# Reshaping a nanobody against a heptose phosphatase

The target is D,D-heptose 1,7-bisphosphate phosphatase from a Patescibacteria bacterium. The site is made of loops and a few helical residues, mixing aromatic, aliphatic and charged side chains. The binder is a 116-residue nanobody. Every structure here, like every gain, loss or tie, is a computational estimate rather than a measurement.

Target sequence: MKYLLLDRDGTINIEKEYLSNPDQLEFCTGAVDGLKKLSDAGYIFFIVTNQSGIGHGIFTREDFNKCMNRLYEMLDKEGIKIESAEFCPHHRGQQCNCRKPMIGMWESLKQKYPELEPKECVMVGDKDTDVILGKNIGCTTFRILSKKWPNEERGDYLVEGLNEVADILLNL

Starting nanobody: QVQLVESGGGLVQPRGSLRLSCAASGFTLRPYIVSWYRQAPGKEREMVSTIAVSNGVTNYSDSVKGRFTISRDNAKNTVYLHMNSLKPEDTAVYYCNADNDYPNPWGQGTQVTVSS

Computed backbone of the complex, before any changes:
């Protein structure tokens, strides 16, 4: 395992439901600890996130970019690098290939990073669609248990946060 | 079972009003975006109104802005579309959909017919 495919909301930062104000960004419990351990072990991180608030017009692409820039600043202060991020801006009435659990964001990453192989990747998220995405790619799946979302898809591993992902992957 | 059920359609005169209901069962709407779409015969389904249920932020297509109002009733787990100043071009089957996790199928919709 060399690569993490990460959901953003509810995995790295606390779910704020259509987050558009960067000042509201807060790390999930255990996220920084887990990502630091995995980074020190040589793991490379990618974000894959559904951002349908853009397509719905609830917030703008610029709002999303500001939130991403703030997240990168917060992670950088902790010594954590995100190698690349993919997002899907579409609402359900639009045709696209990128909305999770479809694999369009994975295909875009693979074009940019041809070395990515499913067997070397881990998908981590707090929604059923994240687990289904990982299964569609053929990678190892970690489901973060959610208090807000259904927990029908439990993944290869069921955890409470990124610190437990790190403990399992690093055999701690 | 997870369901969204549309109701409140009917036949109405031009410049009339209707209220559509989108009621959820088996899950709570509050954390989701809920949108009303419409599809006229021979046309593609189009989004007409949307609400982020948790914080009440709304958006409207240009064709309905100023005439339609989307609202929520969290206690009833329901979203409404209040349609005023109806025009014949508003004739369509109206669907609601939540931006929730998979699966998220379309319902049967509710027919709105504005007489010409």
């Amino acid at each position: 395992m060399k690569y993490l495919l990460l959901d953003r909301d509810g995995t790295i930062n606390i779910e704020k439901e259509y987050l558009s104000n960067p000042d509201q960004l807060e790390f999930c419990t255990g996220a920084v600890d887990g990502l630091k351990k995995l980074s020190d072990a040589g793991y490379i991180f990618f974000i894959v996130t559904n951002q349908s608030g853009i397509g719905h017009g609830i917030f703008t692409r610029e709002d999303f970019n500001k939130c991403m820039n703030r997240l990168y600043e917060m992670l950088d202060k902790e010594g954590i690098k995100i190698e690349s991020a993919e997002f899907c801006p579409h609402h359900r009435g639009q045709q696209c290939n990128c909305r999770k659990p479809m694999i369009g964001m994975w295909e875009s990453l693979k074009q940019k990073y041809p070395e990515l192989e499913p067997k070397e990747c881990v998908m981590v998220g707090d929604k059923d669609t994240d687990v289904i995405l990982g299964k569609n790619i053929g990678c190892t799946t970690f489901r973060i248990l959610s208090k807000k979302w259904p927990n029908e898809e439990r993944g290869d591993y069921l955890v409470e946060g990124l610190n437990e992902v790190a403990d399992i992957l690093l055999n701690l | 079972q997870v369901q969204l059920v549309e109701s409140g359609g009917g036949l109405v005169q031009p410049r009339g009003s209707l209220r559509l209901s989108c009621a959820a069962s088996g899950f709570t709407l509050r954390p989701y975006i809920v949108s009303w779409y419409r599809q006229a015969p021979g046309k593609e389904r189009e989004m007409v109104s949307t609400i982020a249920v948790s914080n009440g932020v709304t958006n409207y297509s240009d064709s309905v802005k100023g005439r339609f109002t989307i609202s929520r009733d969290n206690a009833k787990n329901t979203v409404y579309l209040h349609m005023n100043s109806l025009k014949p071009e508003d004739t369509a089957v109206y669907y609601c959909n939540a931006d929730n996790d998979y699966p998220n199928p379309w319902g049967q919709g509710t027919q709105v017919t504005v007489s010409s």

Numbering is sequential along each chain, with no antibody scheme applied. Target residues are labelled as such; all others belong to the nanobody. Each mutant is made from, and compared with, the current lead, initially the starting sequence.

## CDR3 and its neighbours

Would N97Q/Y102P be worth keeping? In CDR3, Asn97 and Tyr102 both graze target Arg92, and Tyr102 also brushes target Thr129.

Result: No, predicted binding declines sharply, and the complex cannot be modelled reliably. Proline may distort the loop, but its effect cannot be separated from the glutamine's.

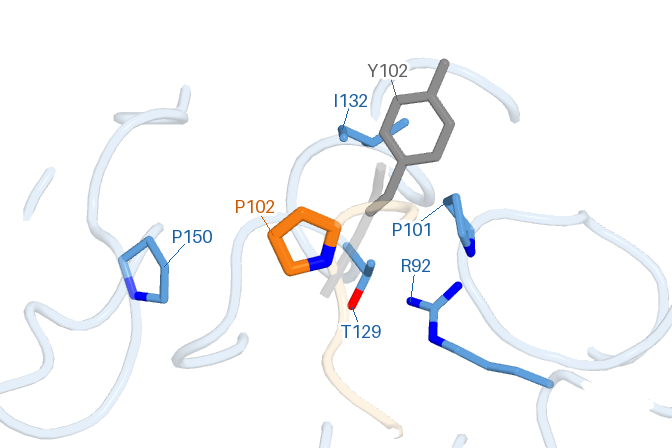
Y102P near target Arg92, Thr129 and Pro150, with the old side chain gray, the new one orange and target residues blue. In every panel, a dashed line is a polar contact in that particular model; the text counts only contacts that most of the models share.

Is Y32F/D101E/P103L a gain or a loss? Tyr32 in CDR1 rests on target Trp149; in CDR3, Asp101 lies against target Lys127 and Thr129, while Pro103 has no lasting contact.

Result: A predicted gain, and this mutant becomes the current lead. Glu101 meets target Lys127 and Trp149, and its backbone hydrogen-bonds to target Arg92. Phe32 only skims target Tyr18, as Leu103 does target Arg92, while Ile33, Ser35 and Tyr37 each lose a hydrogen bond. Glutamate's reach may help, though this mutant alone cannot assign the credit.

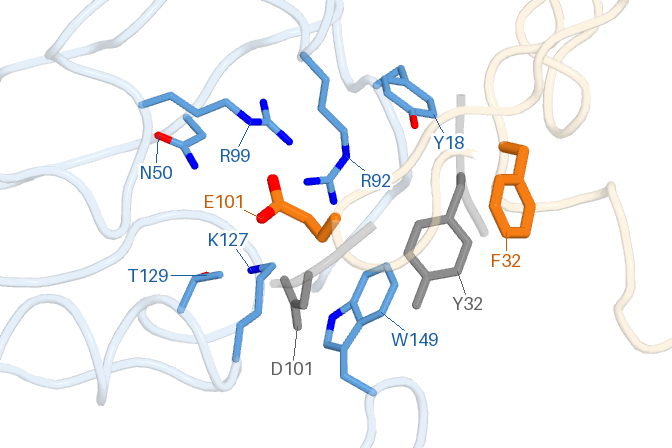
D101E and Y32F with target Tyr18, Arg92, Lys127 and Trp149.

Could A52G/D99L give a tighter hold? Ala52 in CDR2 sits against target Ile58. Asp99 in CDR3 hydrogen-bonds to target Tyr18 and His56 and forms a salt bridge with target Arg92.

Result: No, the expected hold is far looser, with no dependable binding arrangement. Leucine cannot replace aspartate's polar side-chain contacts, and glycine removes a packing methyl group; either could be responsible.

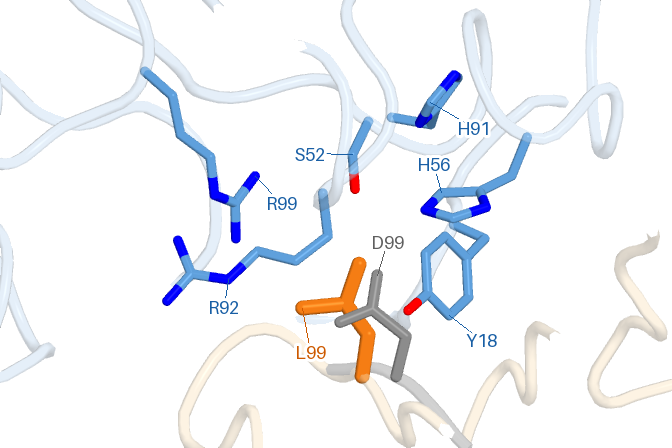
D99L among target Tyr18, His56, Arg92 and Arg99.

Is the reversion E101D neutral? Glu101 touches target Lys127 and Trp149, with a backbone hydrogen bond to target Arg92.

Result: No, it is predicted to be detrimental. Asp101 keeps that bond but exchanges its packing for a salt bridge with target Arg99. Neighbouring Asn100 gains contact with target Trp149 and loses its own backbone bond to target Arg92. Since the charge is unchanged, the longer side chain seems to suit this position.

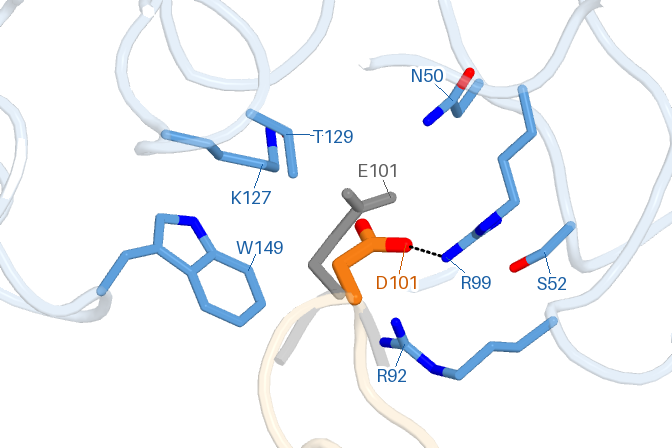
E101D with target Arg92, Arg99, Lys127 and Trp149.

Does S54D/D99N/Y102R improve, impair or maintain binding? Ser54 in CDR2 grazes target Glu17, Asp99 bonds with target Tyr18, His56 and Arg92, and Tyr102 lies on target Trp149 and Pro150.

Result: It is predicted to impair binding severely, and no convincing complex emerges. Electrostatics may contribute: an acid arrives near target Glu17, while CDR3 grows more positive opposite a basic patch.

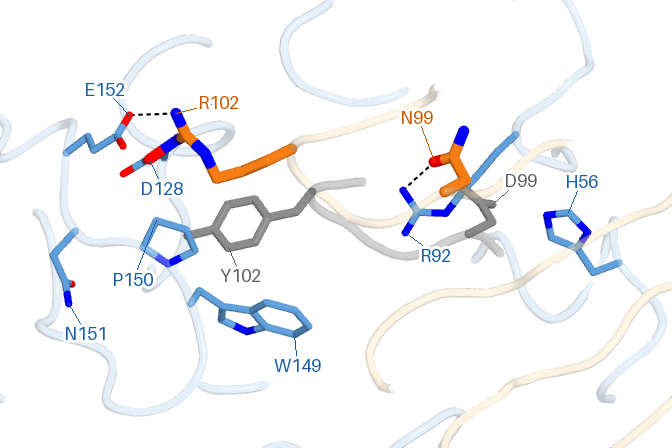
Y102R and D99N with target His56, Arg92, Trp149 and Pro150.

Does Y102I outperform the current lead? It replaces the aromatic ring resting on target Trp149 and Pro150.

Result: No, it underperforms in the prediction. Isoleucine touches the same two residues, so the contacts do not explain the loss.

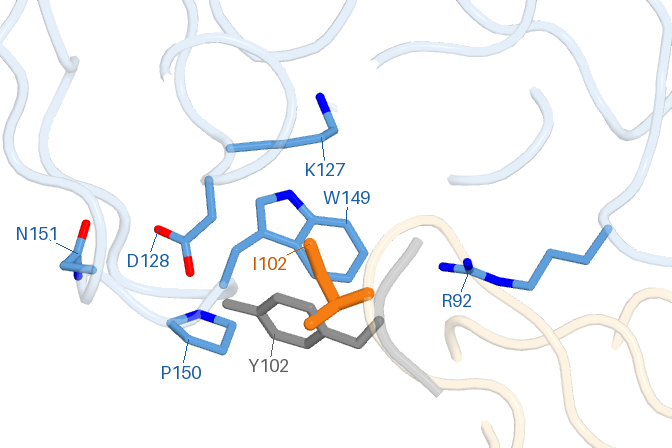
Y102I beside target Trp149 and Pro150.

## The CDR2 and CDR1 edges

Would N59L be worth adopting? Asn59 in CDR2 hydrogen-bonds to the backbone of target His56 and lies against target Gly57.

Result: No, computed binding falls steeply. Leu59 still meets target Gly57 but cannot make the hydrogen bond, and Glu101 loses contact with target Trp149. This stretch of target backbone probably needs a polar partner.

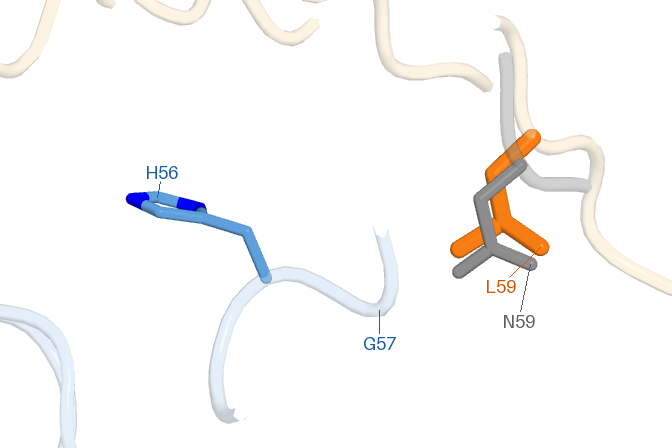
N59L beside target His56 and Gly57.

Does F32H/S54L/V57I amount to a gain or a loss? Phe32 brushes target Tyr18, Ser54 skims target Glu17, and Val57 in CDR2 rests on target Ile58.

Result: A large predicted loss. His32 has no lasting contact, Leu54 grazes target Lys16 and Glu17, and Ile57 stays on target Ile58. Glu101 gains a salt bridge with target Arg99. A greasy leucine beside charged residues may be costly, as may losing the phenyl ring, but no mutation is isolated.

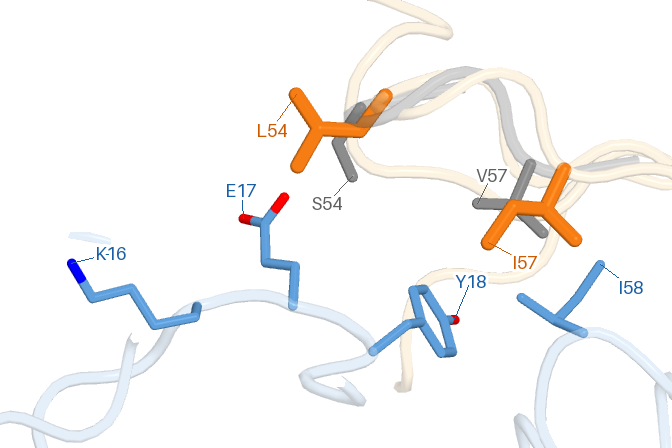
V57I and S54L with target Lys16, Glu17 and Ile58.

Could P31D tighten the nanobody's hold? Pro31 in CDR1 makes only glancing contact with target Glu17 and Tyr18.

Result: Yes, the modelled hold is tighter, and P31D joins the current lead. Asp31 lies against target Lys148 and forms a salt bridge with it, despite the like charge of target Glu17 nearby. The gain could reflect that pairing or release from proline's rigidity.

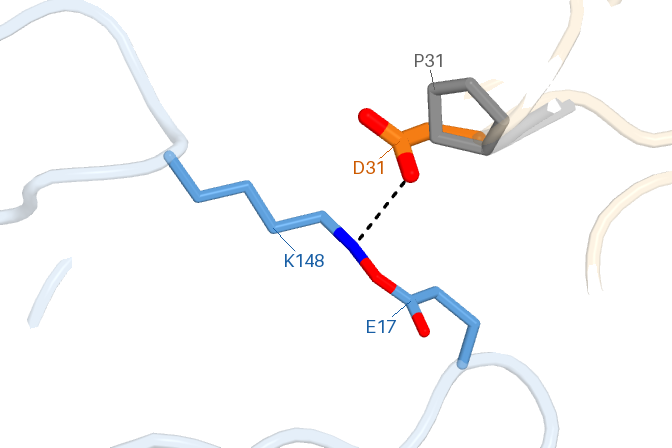
P31D with target Glu17 and Lys148.

Is D31S a neutral change? It removes the charge that pairs with target Lys148 and sits close to target Glu17.

Result: Yes, it is predicted to be about neutral, and the current lead keeps Asp31. Ser31 merely brushes target Glu17, Tyr18 and Lys148. Perhaps aspartate's attraction and repulsion roughly cancel, and replacing proline matters more than the salt bridge.

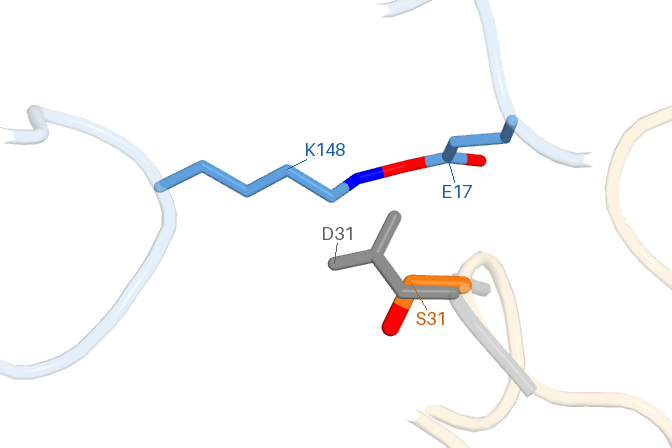
D31S with target Glu17 and Lys148.

Will D31Y/I33P/N100K improve, impair or maintain binding? Asp31 pairs with target Lys148, Ile33 nestles among target Tyr18, His56 and Ile58, and Asn100 has a backbone hydrogen bond to target Arg92.

Result: It is expected to impair binding greatly, leaving the nanobody's placement uncertain. Proline may disrupt CDR1 packing, tyrosine may crowd its neighbours, or lysine may repel the basic patch.

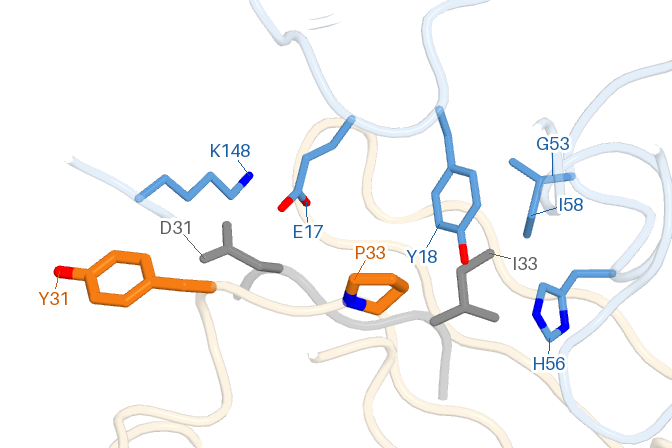
D31Y and I33P with target Tyr18, His56, Ile58 and Lys148.

## CDR2 and CDR3 across the site

Is it fair to say V57D/Y102D beats the current lead? Val57 contacts target Ile58. Tyr102 now lies against target Asp128, Trp149 and Pro150, hydrogen-bonding to that aspartate's backbone.

Result: No, predicted performance is on par, and neither mutation is kept. Asp57 still touches target Ile58, Asp102 retains only target Pro150, and Ser54 gains a hydrogen bond to the backbone of target Glu17. Both positions may tolerate aspartate, or opposing effects may cancel.

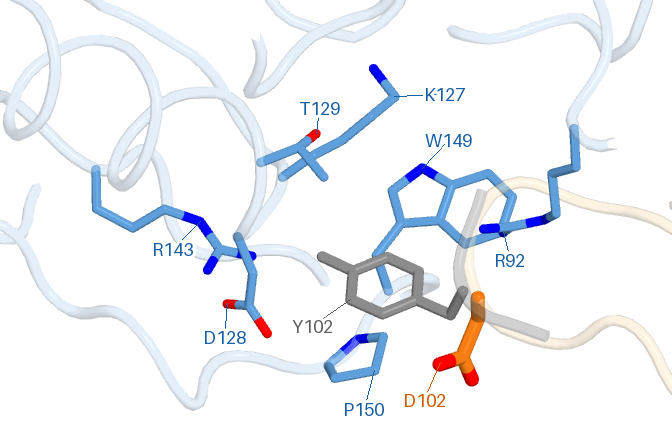
Y102D near target Asp128, Trp149 and Pro150.

If S54D/N59D were adopted, would it earn its place? Ser54 skims target Glu17 and Tyr18, while Asn59 bonds to the backbone of target His56 and touches target Gly57.

Result: No, predicted binding drops sharply, with no trustworthy model of the complex. Asp59 could not donate a hydrogen bond to a backbone carbonyl, and Asp54 may repel target Glu17; either might account for it.

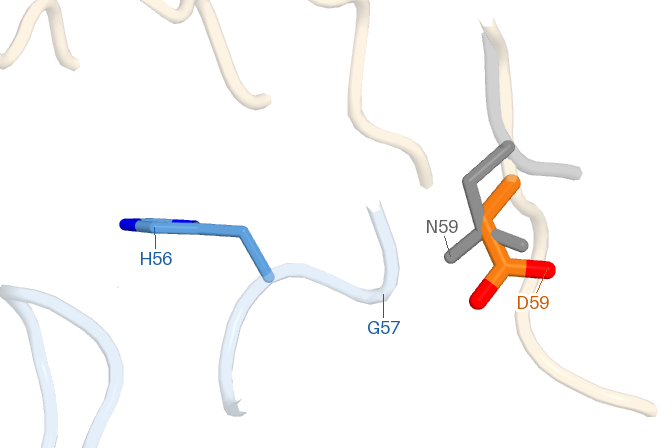
N59D beside target His56 and Gly57.

Is T58F a gain or a loss? Thr58 in CDR2 has no persistent contact with the target.

Result: A computed loss. Phe58 finds no steady partner either, but adjacent Asn59 loses its bond to the backbone of target His56. The bulky ring probably acts indirectly, by shifting its neighbour.

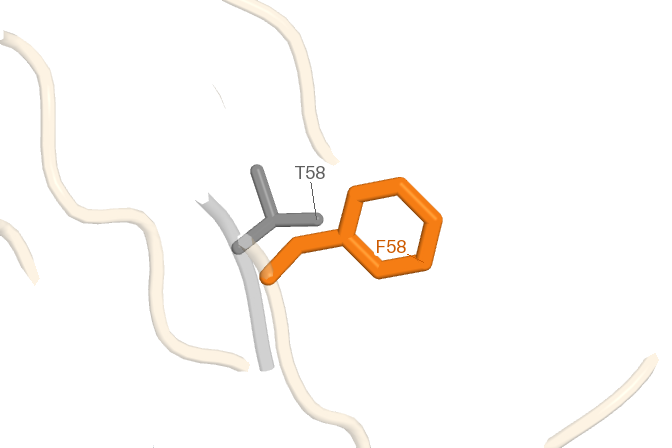
T58F, with no target residue near enough to be drawn.

Could N104D strengthen the grip? Asn104 in CDR3 leans on target Arg92.

Result: No, the predicted hold stays similar, so Asn104 remains. Aspartate keeps the contact and adds a salt bridge with target Arg92, whose benefit may be offset by the cost of stripping water from the charges.

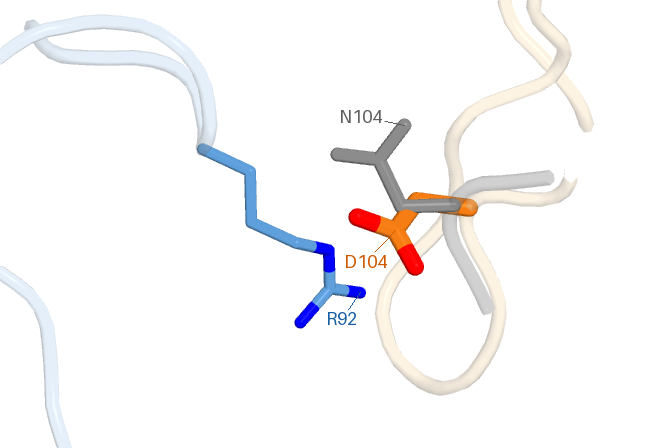
N104D beside target Arg92.

Is T50A/N100A neutral for binding? Thr50 in CDR2 touches target Ile58, and Asn100 hydrogen-bonds through its backbone to target Arg92.

Result: No, it is predicted to be beneficial, and it becomes the current lead. Ala50 sits against target His56, and Ala100 preserves the backbone bond. Phe32 settles on target Trp149, while Ile33 and Ser35 regain hydrogen bonds to target Tyr18 and His56, respectively. Asp31 loses its packing on target Lys148, and Asp99 gives up its hydrogen bond to target His56 and salt bridge with target Arg92. Smaller side chains may let CDR1 seat better, though neither alanine is tested alone.

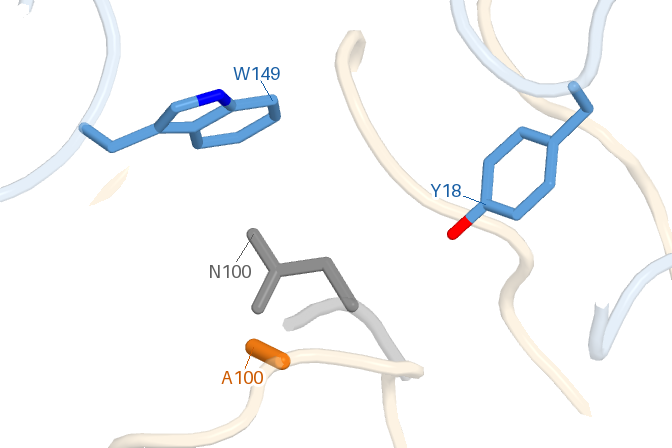
N100A with target Tyr18 and Trp149.

## The whole interface

The best design overall carries P31D/Y32F/T50A/N100A/D101E/P103L. It is predicted to bind far better than the starting nanobody, and its interface is modelled with confidence.

Final sequence: QVQLVESGGGLVQPRGSLRLSCAASGFTLRDFIVSWYRQAPGKEREMVSAIAVSNGVTNYSDSVKGRFTISRDNAKNTVYLHMNSLKPEDTAVYYCNADAEYLNPWGQGTQVTVSS

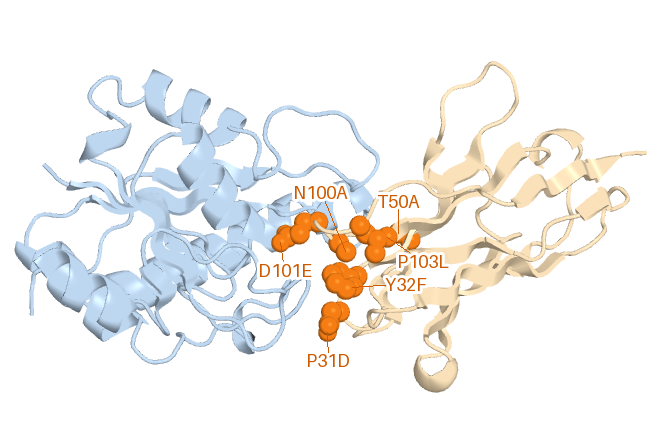
The final complex, with the target pale blue, the nanobody pale orange and side chains that differ from the start as orange spheres.

The predictions favor compact nonpolar side chains around target His56 and Ile58, supplied by Ile33, Ala50 and Ala52. Framework Tyr37 and Met47 cover target His91, though neither is varied. Alongside them, position 59 appears to need a hydrogen-bond donor such as asparagine.

In CDR3, the predictions favor keeping Asp99, which finally bonds with target Tyr18, Ser52 and Arg99, and glutamate over aspartate at 101, where it ends up hydrogen-bonded to target Thr129. Positions 100 and 103 engage target Arg92 through their backbones, and alanine suffices at 100. In CDR1, aspartate or serine serves at 31, in preference to proline.

They disfavor leucine at 59, phenylalanine at 58 and isoleucine at 102. Replacing Asp99, Ile33 or Ser54 also looks risky, although that evidence comes only from combined mutations. An extra salt bridge does not by itself promise better predicted binding.